# Designing a minibinder for ribosomal protein bS6

The target was small ribosomal subunit protein bS6, or possibly one domain of it, from unclassified candidate division Zixibacteria.

Target sequence: MKKYETTFVLDSVLDNDSIEKEIKKVSDVITNSGGNIIKSEKWGIKRFAYPIAGKQQGFYTYIVFEGSPKTPQELEKIYKLNEACLRFLTVIHSGEEISAVTEKKPEVTTGAK

Starting minibinder: SEEELRRAYEEALAEVEKLSDPELREERIRNLREMYEEMRREGVSYRRARIIYLLQFPELRFEEQ

In silico complex, binder last:
Amino acid sequence: MKKYETTFVLDSVLDNDSIEKEIKKVSDVITNSGGNIIKSEKWGIKRFAYPIAGKQQGFYTYIVFEGSPKTPQELEKIYKLNEACLRFLTVIHSGEEISAVTEKKPEVTTGAK
Amino acid sequence: SEEELRRAYEEALAEVEKLSDPELREERIRNLREMYEEMRREGVSYRRARIIYLLQFPELRFEEQ
């Protein structure tokens, strides 16, 4: 299992219920593939640097999950078929992250008691 | 940090400046600056900013550190 980050951009004309349905579809693909969602964040509407599919802005959602390499492939299939999905990106999560985590309790910090 | 966010913006700007059509290039520069200012006001982290720019400009290569 590896950690992945997937971010997708939905057409901002969707209302909140429709956005939730699309997020649930993505979440269901992850869990039905045996994956596990670690974080799901709505980043909200953000303006594009240039029009995408004639739209000037979109609704961004960011999900971190663990899963097999099949899960990113399945996500790309659903993103490509979804006309409301304007852009998408899935990458391997570097593992650092999440803001608060830092922690490995490094003894290196030594002294710290 | 703001410095990291500015660096992501500068990398995206370098890609936009490769456009040969001057009117399109200027439009995209303007929009890119507006994206930068919005992210700066919201405190968006460098990692999130890279994702946002990659969704617009998939050819960018943020190597970085």

All structures and binding changes described here came from computational prediction, and none was measured.

## Variant 1: E38L/E42K

E38L/E42K was predicted to leave binding essentially unchanged, so the starting design remained the running best. Both positions lay in the binder's second helix, where E38 had only grazed target K46, and neither new side chain made a lasting contact. Elsewhere, binder N31 gained packing against target Y50, binder I52 lost it against target W43, and binder R48 left the like-charged target K39.

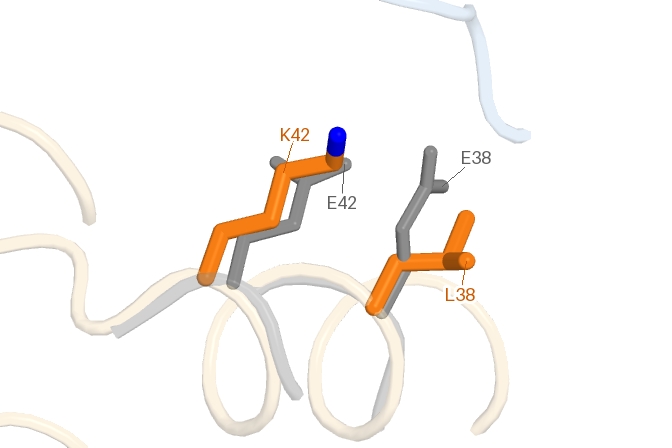
E38L/E42K with the old binder laid onto the new pose, old side chains gray and new ones orange; target residues, blue in close-ups, are too distant to appear. Each close-up shows one of several predicted models, with close polar atoms joined by dashes; only those that persist from model to model count as bonds in the text.

## Variant 2: N31Q/E59D

N31Q/E59D was predicted to boost binding and became the running best. In the second helix, N31 had merely brushed target F48 and A49. Glutamine, one methylene longer, packed against A49, so extra reach may have helped. Loop position 59 made no steady contact before or after. The pose shifted and binder R48 again left target K39, although that separation had brought no net gain in variant 1.

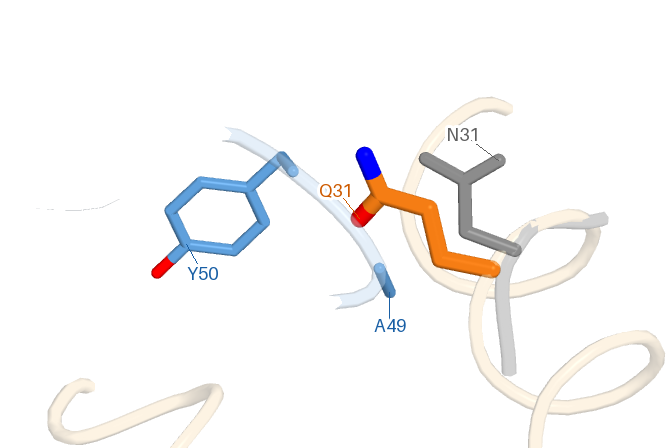
N31Q with target A49 and Y50, the old binder laid onto the new pose.

## Variant 3: I51F/L55E/P58D

With I51F/L55E/P58D, predicted binding diminished sharply, and the swaps were dropped. No reliable complex emerged. In the binder's third helix, I51 had rested on target T7, W43 and Y62, and L55 on target T7, V9, Y60, R87, F88 and L89. Loop residue P58 had packed against target R87. Burying a carboxylate in this largely nonpolar patch would be costly, and phenylalanine may have crowded its site, but the effects could not be separated.

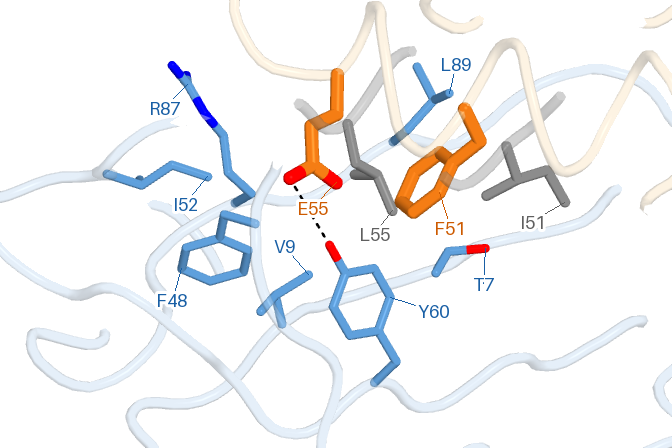
L55E and I51F with nearby target residues, including T7, V9, Y60, R87 and L89.

## Variant 4: L54I/Q56N/E64G

L54I/Q56N/E64G became the running best, as it was predicted to boost binding. In the third helix, I54 kept leucine's packing on target L89. The shorter N56 gave up glutamine's contacts with target F48 and Y50, but still packed on target A49, hydrogen-bonded to its backbone, and added a hydrogen bond to target Y60. That link between loop and strand may have contributed. Position 64 stayed clear of the target, while in the shifted pose binder R47 gained packing on target H93 and binder F57 on target A49.

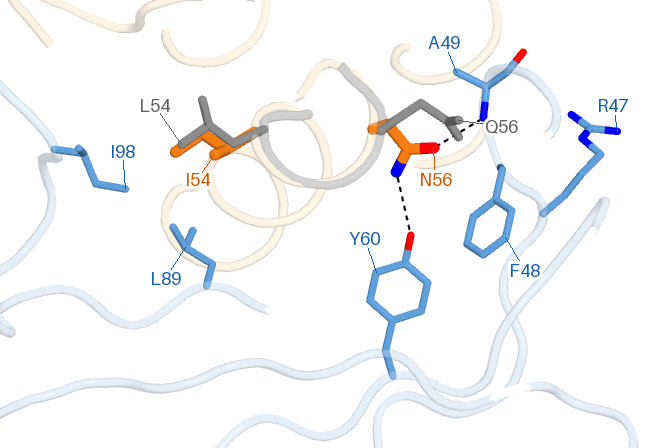
Q56N and L54I with target residues including F48, A49, Y60 and L89, the old binder laid onto the new pose.

## Variant 5: M39L/A49L

A further predicted boost in binding came with M39L/A49L, which was carried forward. In the second helix, M39 had made no steady contact, whereas L39 packed on target K46, whose long hydrocarbon stem can suit a nonpolar partner. Binder position 49, in the third helix, stayed off the target. The pose moved, adding packing between binder I52 and target Y60 and removing it between binder R47 and target H93.

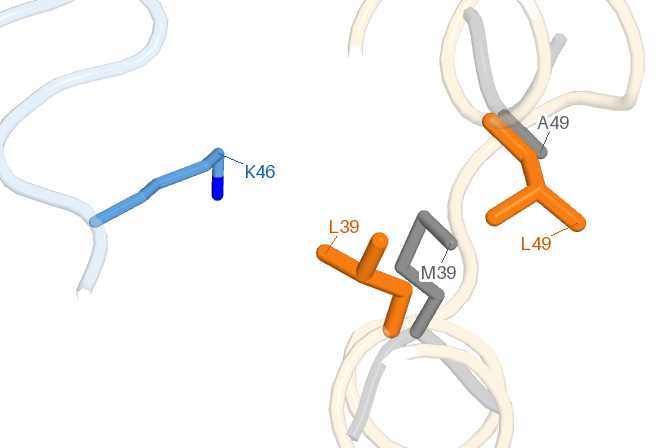
M39L/A49L with target K46, the old binder laid onto the new pose.

## Variant 6: E42R/R50H/L55Q

E42R/R50H/L55Q was predicted to diminish binding greatly and was discarded. The binder could no longer be placed with confidence. Its E42 had by now formed a salt bridge with target K46, which was absent when variant 1 tolerated lysine there, and arginine could not preserve that pairing. Glutamine also put a polar amide into the nonpolar site of binder L55. Either swap could have hurt, while binder R50 had no steady contact to lose.

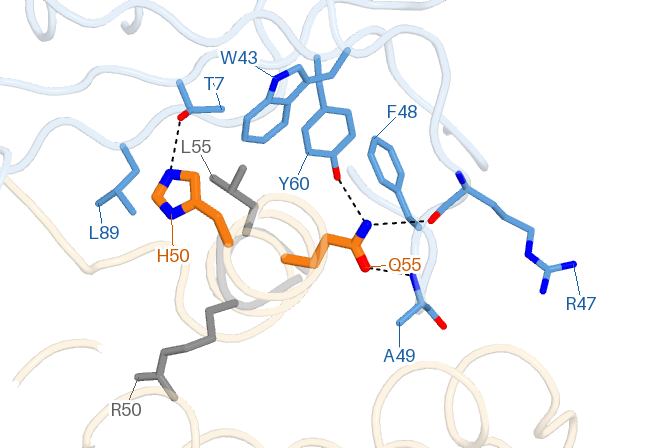
L55Q and R50H with target residues including T7, W43, Y60 and L89.

## Variant 7: Y46L/R50M/D59V

Predicted binding diminished steeply with Y46L/R50M/D59V, leaving variant 5 as the running best. No dependable pose was found, and the contacts did not explain why. Binder Y46 and R50, in the third helix, had not engaged the target steadily, and loop residue D59 had only skimmed target Y50.

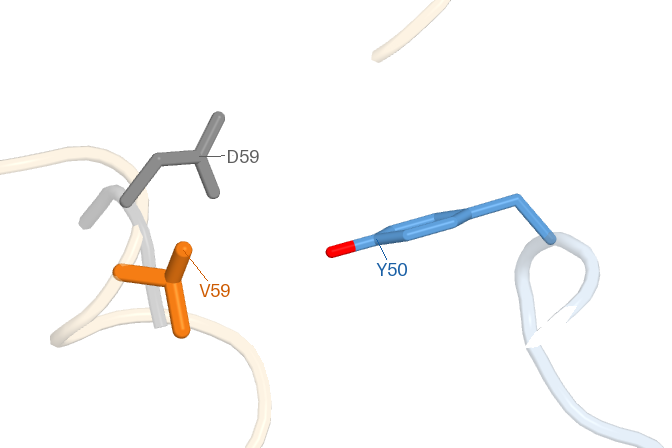
D59V with target Y50, the variant laid onto the earlier design's pose.

## Variant 8: S45H/F57M

S45H/F57M was set aside after it was predicted to diminish binding severely. Its placement on the target was uncertain. Both positions lay in binder loops, but only F57 had made steady contacts, packing on target A49 and Y50. Flexible methionine may be a poor substitute for a flat ring against tyrosine, though S45H could also have contributed.

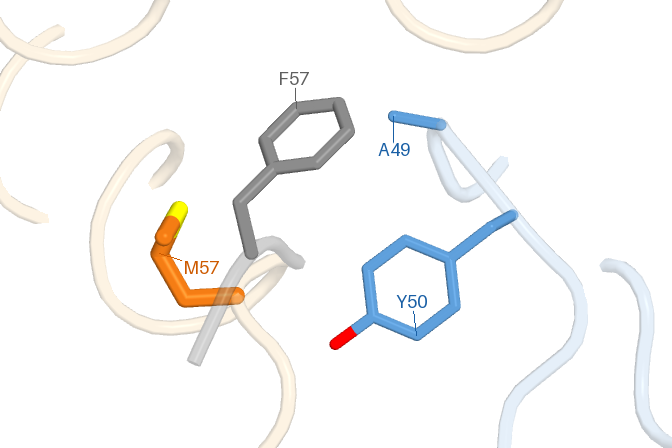
F57M with target A49 and Y50.

## Variant 9: R7E/R28A/F57T

R7E/R28A/F57T was likewise predicted to diminish binding greatly and was not kept. No credible pose remained. Binder R28, in the second helix, and F57 had both packed on target Y50, so the smaller alanine and threonine probably left that ring poorly covered. Binder R7, in the first helix, had made no steady contact.

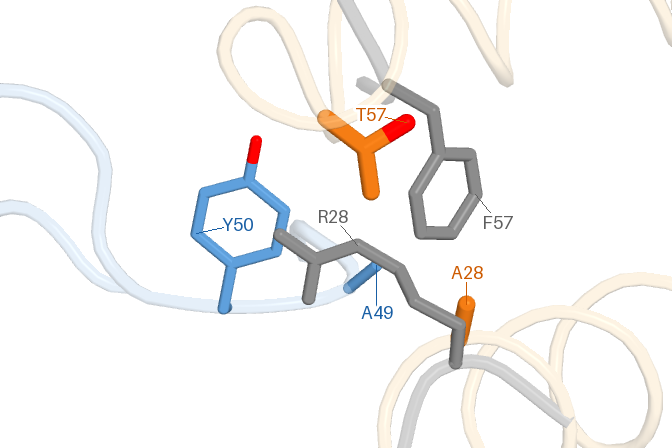
F57T and R28A with target A49 and Y50, the variant laid onto the earlier design's pose.

## Variant 10: L55M/P58F

For L55M/P58F, the prediction was sharply diminished binding, and the running best stood. The complex was again poorly defined. Methionine is nonpolar but lacks the branched shape with which binder L55 had fitted against target T7, Y60 and R87 to L89. Binder P58 had only lightly touched target Y50 and R87, but its ring may have restrained the loop.

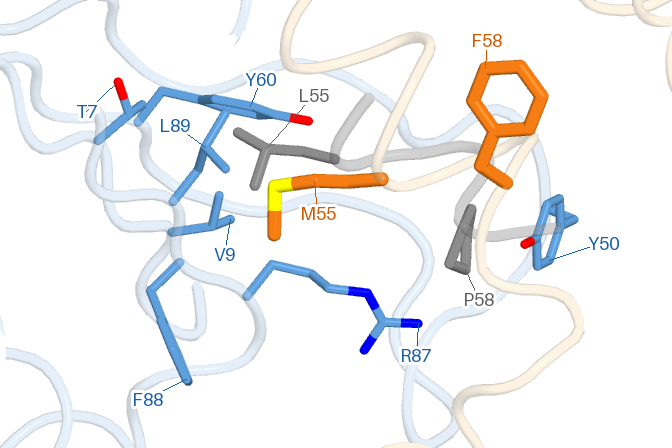
L55M/P58F with target residues including T7, Y50, Y60, R87 and L89, the variant laid onto the earlier design's pose.

## Variant 11: P58V/D59N

P58V/D59N was predicted to diminish binding heavily and was dropped. It gave no reliable pose, although both original residues had been marginal to the interface, P58 near target Y50 and R87 and D59 near target Y50. Losing proline's rigidity or aspartate's charge may have unsettled the loop that carried binder F57.

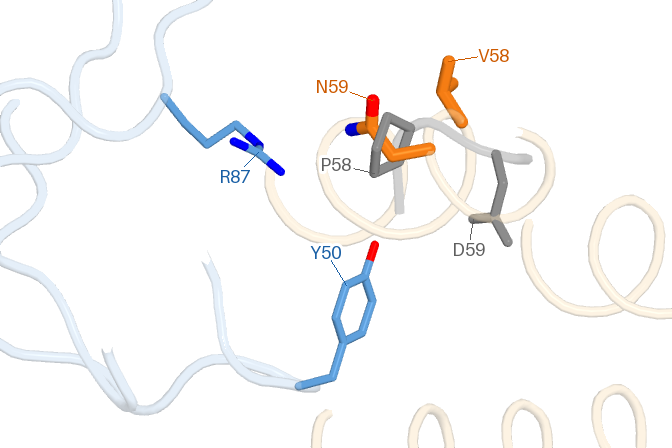
P58V/D59N with target Y50 and R87, the variant laid onto the earlier design's pose.

## Variant 12: E38D/Y53F/L60I/E63A

E38D/Y53F/L60I/E63A was predicted to boost binding and replaced variant 5 as the running best. None of these helix and loop residues held a steady target contact before or after, though E63 had grazed target V108. Instead, binder Q31 gained packing on target Y50 and binder M35 on target F48. The benefit may have been indirect, with the second helix settling against this aromatic loop.

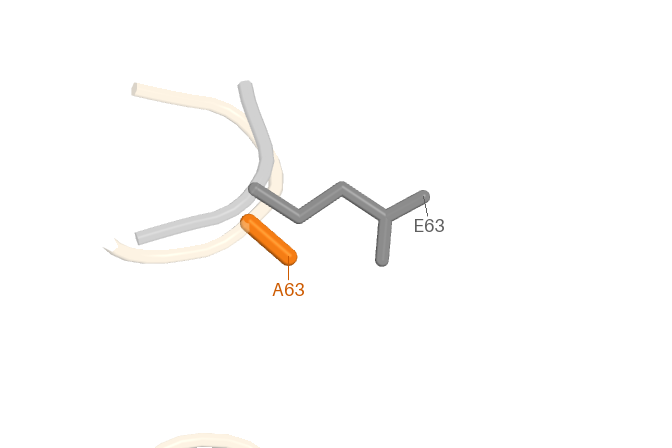
E63A, with no target residue close enough to be drawn.

## Variant 13: L55A/N56S

A large drop in predicted binding followed L55A/N56S, and neither swap was kept. No trustworthy complex was obtained. Alanine removed most of the side chain that had packed on target T7, Y60 and R87 to L89. Serine may have been too short to reproduce the hydrogen bonds from binder N56 to target Y60 and the backbone of target A49.

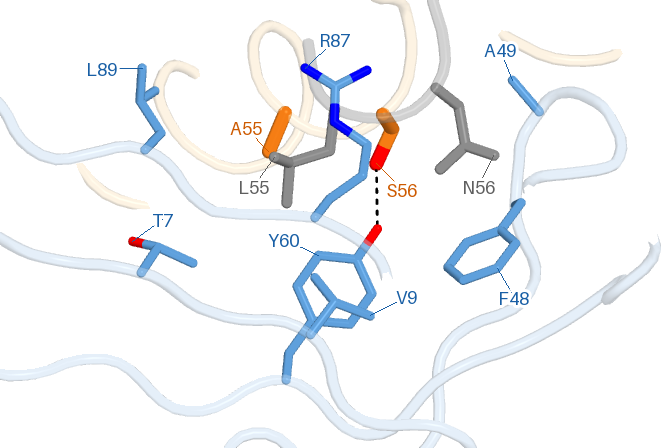
L55A/N56S with target residues including T7, A49, Y60, R87 and L89.

## Variant 14: E2S/E15A

E2S/E15A was predicted to boost binding, making it the new running best. Both swaps removed negative charge from the binder's first helix, and neither position touched the target steadily before or after. Alanine generally favors helices, but the contacts did not account for the gain.

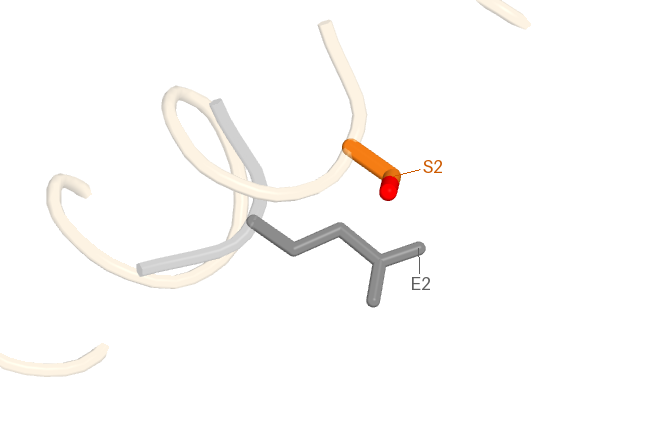
E2S, with no target residue close enough to be drawn.

## Variant 15: E42Y/I54V

E42Y/I54V was predicted to diminish binding substantially, so variant 14 held its place. Tyrosine merely brushed target K46, replacing the salt bridge that binder E42 had made. V54 still packed on target L89, though with one carbon fewer, and binder I52 lost its packing on target Y60. The missing charge pair was a plausible cause, but no variant isolated it.

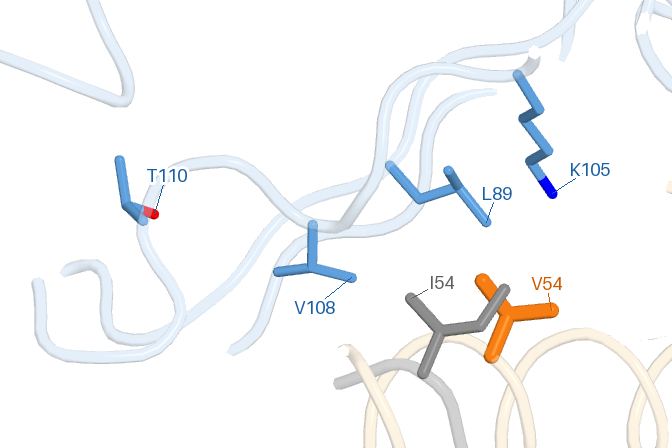
I54V with target L89, K105, V108 and T110.

## Variant 16: E11D/E34A

E11D/E34A made little difference to predicted binding and was not carried forward. Neither position, in the first and second helices respectively, made a steady contact before or after. Binder E34 had paired with target R47 in the starting design, but that salt bridge had already gone, which probably explained why alanine was tolerated.

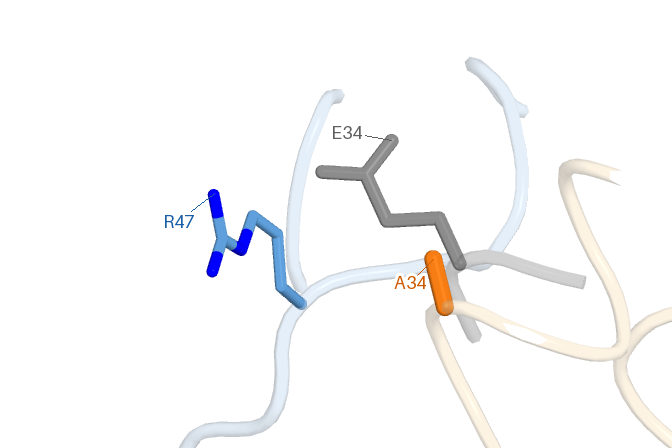
E34A with target R47.

## Variant 17: S20K/I29L

Predicted binding stayed about level with S20K/I29L, and the running best was retained. Binder position 20, in a loop, and position 29, in the second helix, had no lasting target contacts in either form, consistent with the neutral result.

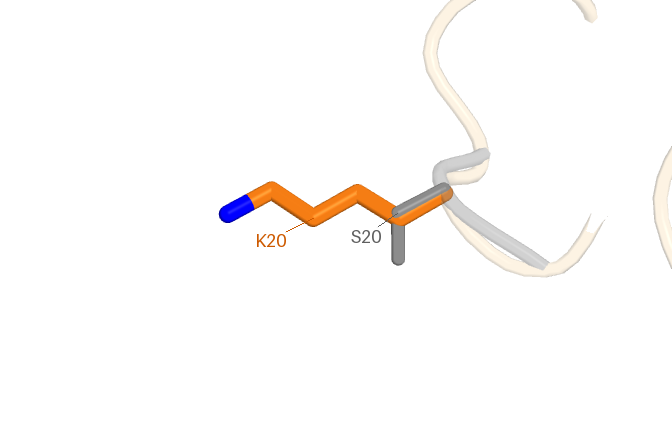
S20K with the old binder laid onto the new pose and no target residue close enough to be drawn.

## The resulting design

Variant 14 was the best overall, combining its own swaps with those of variants 2, 4, 5 and 12. It had a confidently modelled interface and was predicted to bind far better than the starting design.

Final minibinder: SSEELRRAYEEALAAVEKLSDPELREERIRQLREMYEDLRREGVSYRRLRIIFILNFPDIRFAGQ

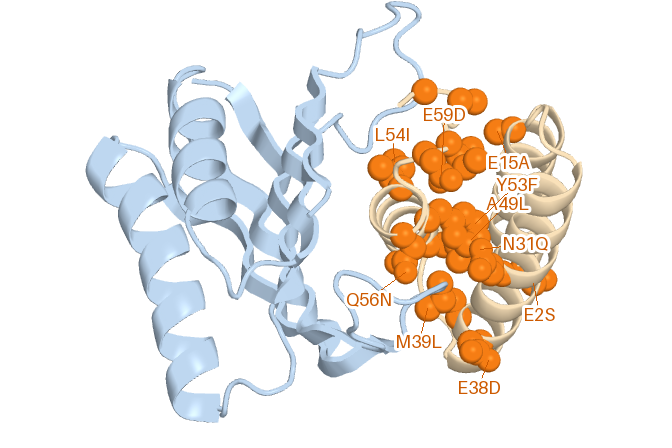
The final complex, with the target pale blue, the binder pale orange and side chains that differ from the start as orange spheres.

## What the target wanted from a binder

The predictions favored branched, nonpolar side chains on the third helix, laid across the target's strands. Binder I51 covered target T7, W43 and Y62, binder I52 covered target W43, K46 and Y60, and binder I54 met target L89. Binder L55 packed on target T7, Y60 and R87 to L89, with a backbone hydrogen bond to R87. Every variant replacing this leucine lost a reliable pose, though each also carried other swaps.

At the target's F48 to Y50 loop, the predictions favored an aromatic ring at binder position 57, long side chains such as R28, Q31 and M35, and a short amide, N56, that bonded to the loop backbone and to target Y60. Complementary charges completed the interface, with binder E42, R47 and R48 pairing with target K46, E5 and E41, respectively.

The predictions argued against changing the size, shape or polarity of binder L55, removing the F57 ring, or breaking the E42 salt bridge once it had formed. They also urged caution at binder R50, P58 and D59, where variants that lost the native side chain, or the acid at 59, fared badly despite little direct contact. Because swaps always came in groups, these preferences remained inferences about individual positions.